# Side-chain swaps in a minibinder for an EthD domain protein

The target was an EthD domain-containing protein from the fungal order Pleosporales, possibly a single domain of a longer chain. Its site combined aromatic and aliphatic side chains from helices, strands and a loop, with polar residues among them.

Target sequence: MTTTPAKPGVIVTVLYKRTPNLHFNLSYYLSHHFPLAKKLWEPHGMTDGYMVVPKPDSEFAYTVTMHWKDIQAWEEATGDQEEMAELTGDVKNFTNEMPVFVVGNVVS

Starting binder sequence: MMTRKEEVKKKFEEGIEKLRKKLKEGKSDVGTYLFTGYMLLPFLEEAKDDKKIDELLEQFEKLVQ

The two are predicted to dock like this:
């Protein structure tokens, strides 16, 4: 049996495909981008974030899983124009590829 | 006399504003489209040729329908 914080209402998954042209600076992501995302989004209700390196045979080279209190928290965070510009403007500093996004309600 | 990049950037800005307006109206799932739209802007700014610019526009138009 595990002890967990309150269950998130929404999980957002960001997936970077493993392609020959992918450049991904994990060191920069961990030292700058991830802390920036936590700084900007935790006040809106992001409760946890996990940077994951999948197995080498995975279709995805990197994934990020974010727990959000509810859909309102996600919509509040993504609706802040200044914060969104700052966060998305930093993406060029760690990767050359657009990720894929999955946003879902937690049902169990 | 706008360049292709400037024309497409204007379309991005207009589409993002439409999405922001829908978000204020309380429509669900718009946050994902808005996040993706903001992500496309820096890739547009770095684009070097019209082929890449048009590819980004196509991606954006799928977001905003």
């Amino acid at each position: 049996m595990t002890t967990t914080p309150a269950k998130p209402g929404v999980i957002v998954t960001v997936l970077y495909k493993r392609t020959p042209n992918l450049h991904f600076n994990l060191s920069y992501y961990l030292s700058h981008h991830f802390p920036l995302a936590k700084k900007l989004w935790e006040p809106h209700g992001m409760t946890d974030g996990y940077m994951v390196v999948p197995k080498p045979d995975s279709e995805f080279a990197y994934t990020v899983t974010m727990h959000w209190k509810d859909i309102q928290a996600w919509e509040e965070a993504t609706g802040d124009q200044e914060e969104m510009a700052e966060l998305t403007g930093d993406v060029k500093n760690f990767t050359n590829e657009m990720p894929v996004f999955v946003v879902g309600n937690v049902v169990s | 006399m706008m360049t292709r990049k400037e024309e497409v950037k204007k379309k991005f800005e207009e589409g993002i504003e439409k999405l922001r307006k829908k978000l204020k109206e309380g429509k669900s799932d718009v946050g994902t489209y808005l996040f993706t739209g903001y992500m496309l802007l820096p890739f547009l700014e770095e684009a070097k040729d019209d082929k890449k610019i048009d590819e980004l526009l196509e991606q954006f138009e799928k977001l905003v329908q």

The helical, 65-residue binder met the site mainly through its second helix. Each step applied one or more swaps to the incumbent, the best design up to that point. All structures and outcomes here were predicted by a model, and none has been tested experimentally.

## The middle of the second helix

Step 1 was L23N + L34S + F35Y. The binder's Leu23 had rested on target Glu75, Leu34 had grazed target Thr78 and Gly79, and Phe35 had sat among the target's Trp41, Trp74, Met84, Thr88 and Phe101. Relative to the incumbent, the variant probably bound worse. The model could not place it reliably. All three swaps added polarity, which may have weakened hydrophobic packing, but their effects could not be separated.

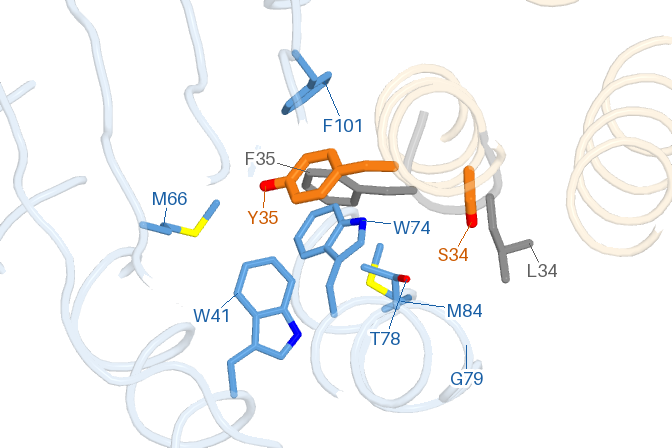
F35Y and L34S near target Trp41, Trp74, Thr78, Gly79 and Phe101, with old side chains in gray, new ones in orange and target residues in blue. Throughout, dashed lines are the polar contacts of just the one model drawn; the text follows the consensus of the predictions, so the two can differ.

Step 2 was T36I, where the binder's threonine had only brushed target Met98 and Phe101. By the model's reckoning, this made a stronger binder, and it became the incumbent. Ile36 packed against Phe101. The binder's Gly31 backbone gained a hydrogen bond to target Thr78, while its Arg20 lost one to the backbone of target Gly79. Isoleucine keeps threonine's branch at the beta carbon but replaces the hydroxyl with hydrocarbon, which probably suited the aromatic neighbor.

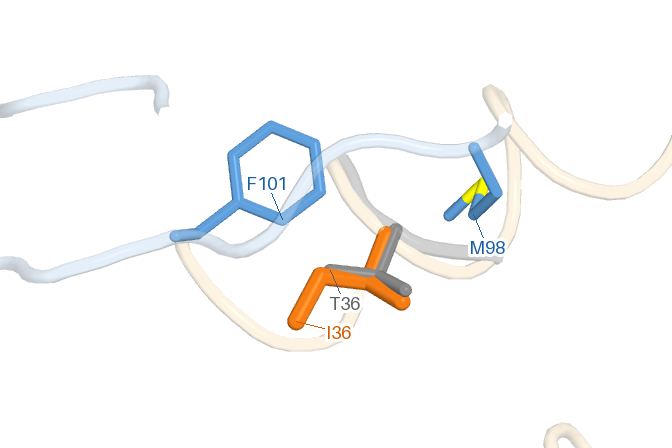
T36I beside target Met98 and Phe101.

Step 3, M39W, replaced a binder methionine nestled among target Thr88, Val91, Met98, Pro99 and Phe101. For binding to the target, the swap was predicted to be very harmful. No dependable binding arrangement emerged. A rigid double ring probably could not fit a space that slender, flexible methionine had filled.

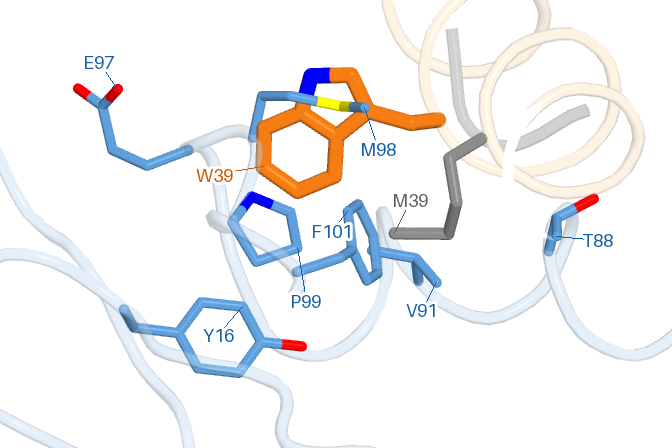
M39W, laid onto the earlier design's pose, among target Thr88, Val91, Met98, Pro99 and Phe101.

Step 4 was T32M. The binder's Thr32 had hydrogen-bonded to target Trp74 and leaned on target Val103. Computed affinity was about maintained, so the incumbent stayed. Met32 packed against target Phe101 and Val103, but the bond to Trp74 disappeared, as did the one from binder Gly31 to target Thr78. Added nonpolar contact may have offset the lost hydrogen bonds.

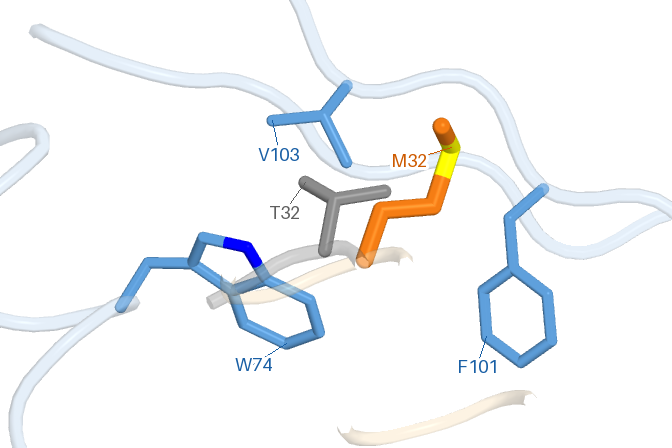
T32M with target Trp74, Phe101 and Val103.

Step 5 tried L34K at the binder leucine that skimmed target Thr78 and Gly79. Compared with the incumbent, the variant probably bound far worse. It had no reliable placement on the target, and the leucine's light contact did not explain so large a loss. Leu34 may have supported the binder's own fold, or lain where a charge was costly.

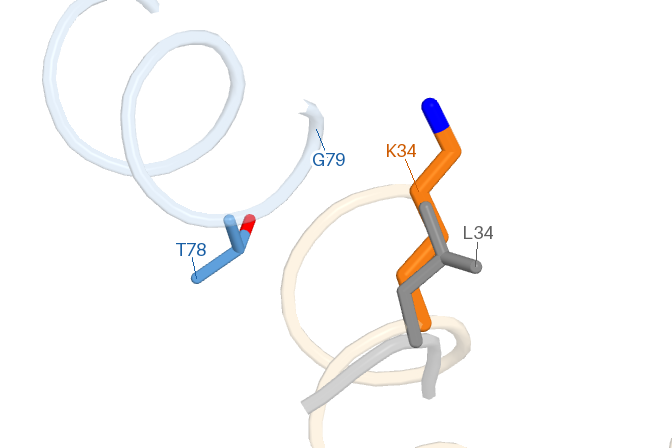
L34K next to target Thr78 and Gly79.

Step 6, I36L, exchanged the binder isoleucine on target Phe101 for its isomer. The model judged the variant a weaker binder. Leu36 touched both Met98 and Phe101 of the target, and binder Tyr38 gained a hydrogen bond to target Gln81, so extra contacts did not guarantee a better prediction. Leucine branches one carbon farther from the backbone, a shape that may have fitted less well.

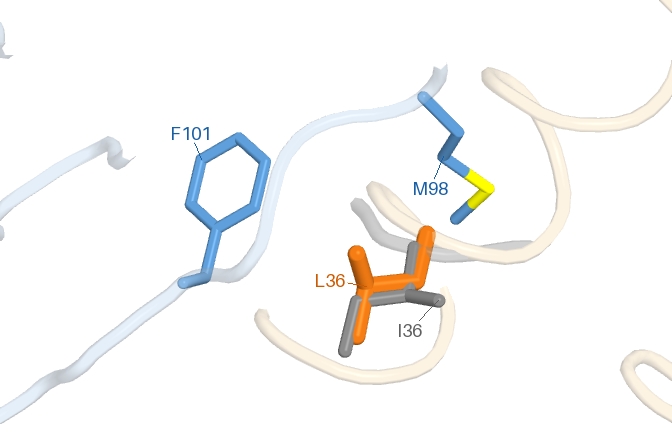
I36L against target Met98 and Phe101.

Step 7 combined F35Y + F43Q + Q59E. The binder's Phe35 had occupied the cluster around target Trp41 and Trp74, Phe43 had lain along target Val91, Asn96, Glu97 and Met98, and Gln59 had just reached target Met98. Together the swaps were predicted to be very harmful, and the complex could not be modelled with confidence. Making two well-packed positions more polar was a plausible cause. F35Y had now appeared in two losing combinations, but never alone.

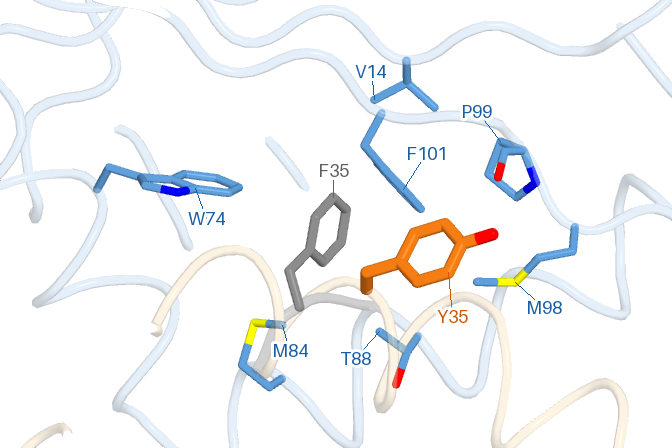
F35Y, laid onto the earlier design's pose, near target Val14, Trp74, Met84 and Phe101.

## Around target Thr88 and Phe101

Step 8 was P42A, at a binder proline that had rested on target Thr88. Predicted affinity improved greatly, and the variant became the incumbent. Ala42 kept that contact. Elsewhere, binder Leu34 settled onto target Thr78 and Phe35 reached target Val14, while Phe35 left target Thr88 and the Tyr38 backbone lost its hydrogen bond to it. Proline lacks the backbone NH that helical hydrogen bonding needs. Alanine probably let the helix relax and reseat while keeping the side chain small.

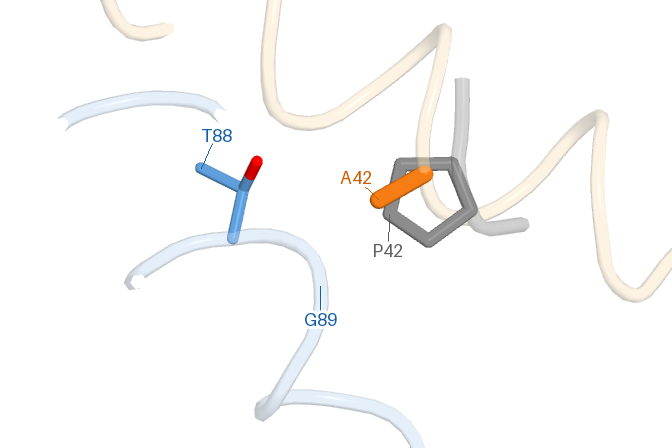
P42A beside target Thr88 and Gly89.

Step 9 repeated I36L in the new incumbent, whose Ile36 still lay on target Phe101. This time the variant probably bound far worse. Leu36 spread across target Met98, Pro99 and Phe101. Binder Thr32 traded target Trp74 and Val103 for Phe101, Leu34 lifted off target Thr78, and Phe35 returned to target Thr88. Leucine seemed to shift the helix, illustrating how the cost of a swap can depend on the surrounding sequence.

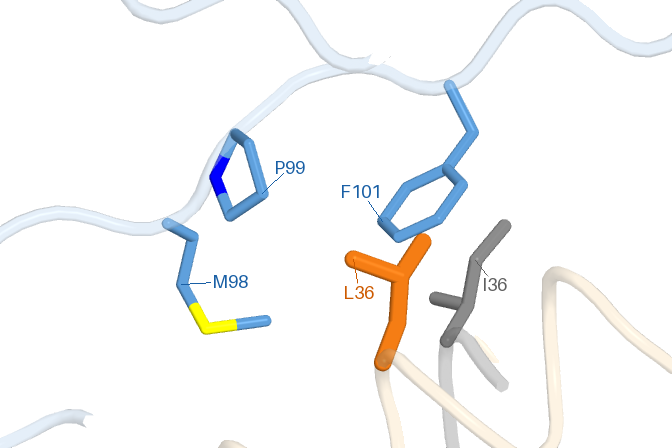
I36L with target Met98, Pro99 and Phe101.

## The rim near target Glu75

Step 10 was D29N. The binder's Asp29 had formed a backbone hydrogen bond with target Glu75. By the model's reckoning, the variant bound about as well as the incumbent, which was retained. Asn29 made the same bond. Removing a negative charge near a glutamate might seem helpful, but a contact made through the backbone probably depended little on the side chain.

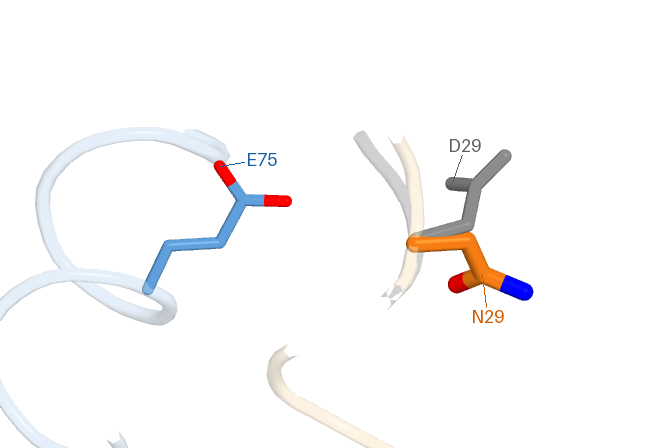
D29N near target Glu75.

Step 11 joined I16L + K27Y + V30A. The binder's Ile16 had made no consistent target contact, Lys27 had brushed target Glu75, and Val30 had formed a backbone hydrogen bond with that glutamate. The combination was predicted to benefit binding, and all three swaps were carried forward. Tyr27 still only brushed Glu75, neither Leu16 nor Ala30 held a steady contact, and binder Asp29 lost its bond to Glu75. These contacts did not explain the gain. Leucine and alanine favor helices more than isoleucine and valine do, so the fold may have benefited, but no single swap could be credited.

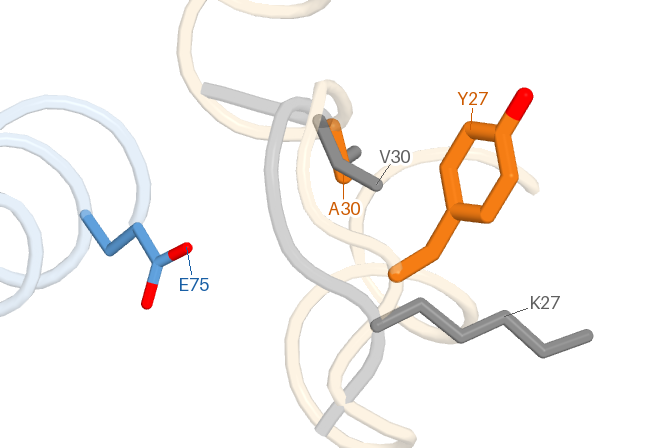
K27Y and V30A near target Glu75.

## Along the target's Met98 loop and Lys92

Step 12, I36M, put an unbranched side chain in place of the binder isoleucine on target Phe101. Modelled affinity worsened sharply. Met36 contacted target Met98 as well as Phe101. Binder Thr32 also met Phe101, and Phe35 moved from target Val14 to Thr88. Like leucine, methionine reached toward Met98 and rearranged neighboring contacts, suggesting that this position needed isoleucine's compact shape as well as its hydrophobicity.

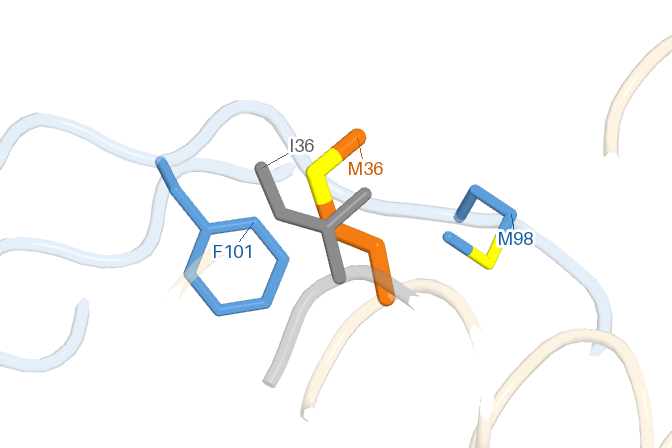
I36M against target Met98 and Phe101.

Step 13 was E46D, shortening a binder glutamate that had lain against target Lys92. Relative to the incumbent, the variant probably bound far worse. Asp46 still touched Lys92, but binder Phe35 lost target Val14. Since the charge was unchanged, the likely causes were aspartate's shorter reach and its poorer tendency to form a helix.

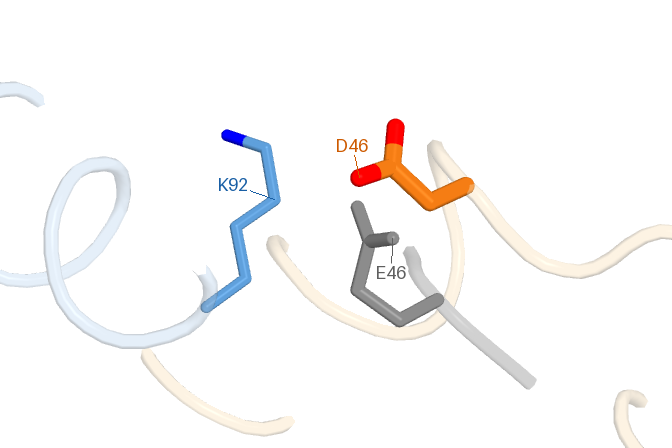
E46D beside target Lys92.

Step 14 was L40W + A42L + F43L. The binder's Leu40 had packed against target Met98, Ala42 against target Thr88, and Phe43 against target Val91 and the Asn96 to Met98 stretch. The model rated the variant a much weaker binder and found no convincing position for it. Enlarging two side chains while shrinking a third probably spoiled the fit, although the responsible swap could not be identified.

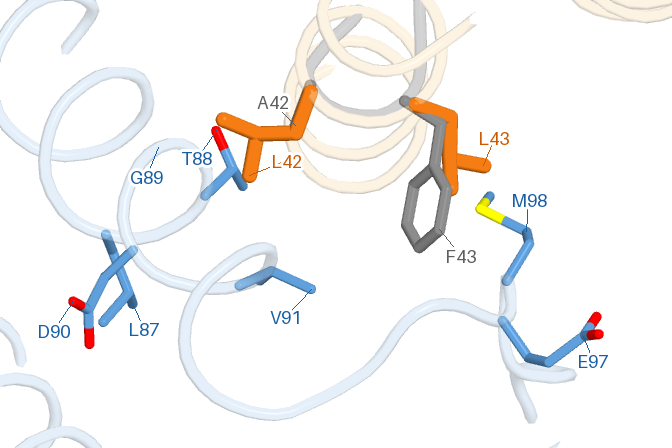
F43L and A42L, laid onto the earlier design's pose, near target Thr88, Gly89, Val91, Glu97 and Met98.

Step 15 tested A42Y, at the binder alanine seated on target Thr88. The predicted effect on binding was severely harmful. Despite its size, Tyr42 only skimmed target Thr88 and Gly89. Binder Phe35 lost target Val14 and picked up Thr78, and Asp29 regained its backbone bond to target Glu75. There was probably too little room for a ring here, so the helix shifted.

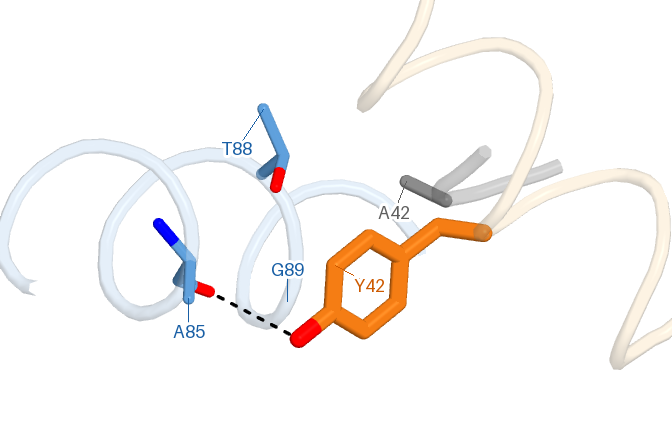
A42Y with target Ala85, Thr88 and Gly89.

Step 16, F43M, replaced the binder ring covering target Val91, Asn96, Glu97 and Met98. Computed affinity fell steeply. Met43 kept only a glancing contact with Met98. Farther along the helix, binder Thr32 exchanged target Trp74 and Val103 for Phe101, and Phe35 exchanged target Val14 for Thr88. A broad, flat ring apparently anchored this end in a way that a flexible chain could not, consistent with the losing combinations that contained F43Q or F43L.

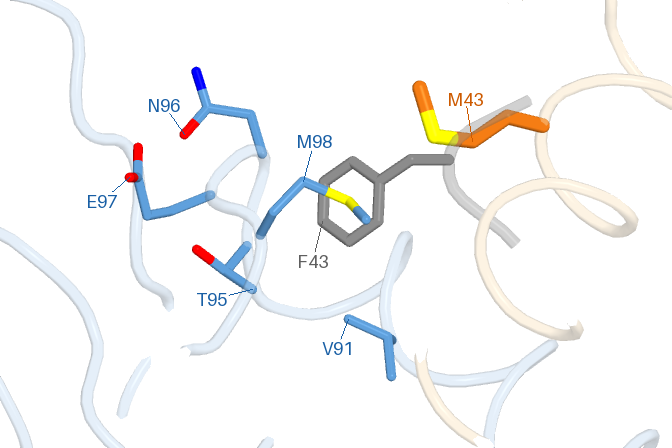
F43M near target Val91, Asn96, Glu97 and Met98.

Step 17 was E46F, again at the binder glutamate against target Lys92. Next to the incumbent, the variant probably bound far worse. Phe46 still packed against the lysine, so the contacts alone did not account for the drop. Taken with E46D, the result suggested that both glutamate's negative charge and its length mattered.

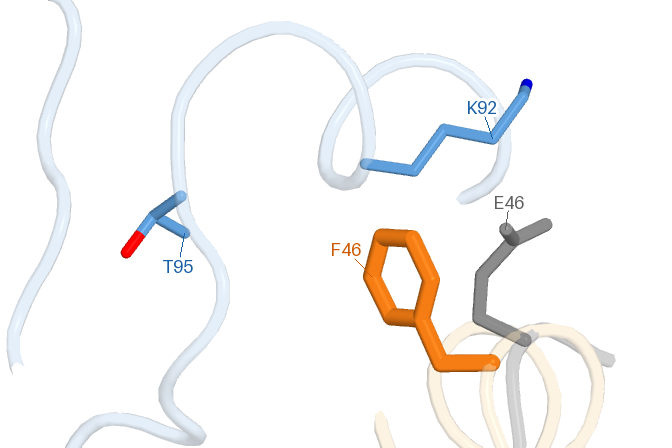
E46F beside target Lys92 and Thr95.

## The face of target Gln81 and Met84

Step 18, Y38F, removed the hydroxyl from a binder tyrosine lying on target Gln81, Met84 and Thr88. By the model's reckoning, the variant was about as good as the incumbent, and the swap was not kept. Phe38 held those contacts and added target Ala85. The ring probably did the useful work, with little help from the hydroxyl.

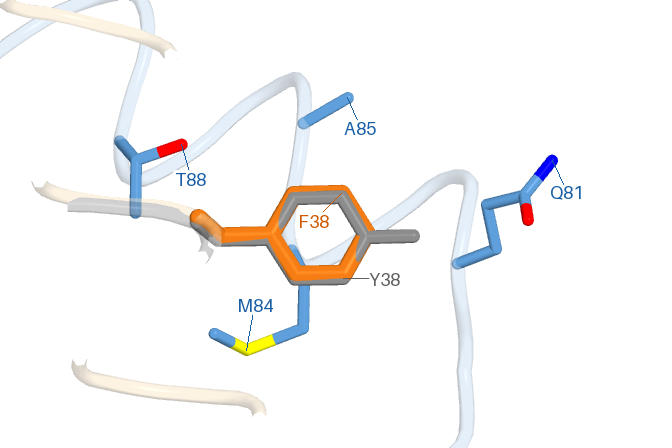
Y38F against target Gln81, Met84, Ala85 and Thr88.

## What the target favored

The best design was the incumbent from step 11, carrying I16L + K27Y + V30A + T36I + P42A. It was predicted to bind far better than the starting design, with a confidently modelled interface.

Final binder sequence: MMTRKEEVKKKFEEGLEKLRKKLKEGYSDAGTYLFIGYMLLAFLEEAKDDKKIDELLEQFEKLVQ

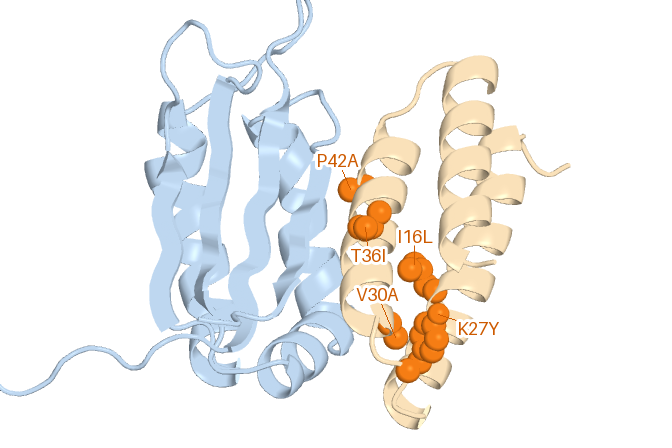
The whole final complex, with the target in pale blue, the binder in pale orange and side chains that differ from the start as orange spheres.

The predictions favored a proline-free second helix with a closely fitted hydrophobic face. Binder Phe35 sat among target Val14, Trp41, Trp74, Met84 and Phe101, while flexible Met39 filled the space beside target Val91, Met98 and Pro99. Position 36 preferred isoleucine against target Phe101, position 42 a small alanine against target Thr88, and position 43 phenylalanine across the Met98 loop. At the edges, the model preferred leucine at 34 by target Thr78 and glutamate at 46 by target Lys92.

There was more freedom at binder position 29 (aspartate or asparagine), 32 (threonine or methionine) and 38 (tyrosine or phenylalanine). The predictions argued against large rings at 39 and 42, lysine at 34, leucine or methionine at 36, methionine at 43, and aspartate or phenylalanine at 46. Adding polarity to the packed aromatic positions also looked unfavorable, though it was tried only in combinations. Above all, they favored side chains of the right shape over those that simply touched more of the target.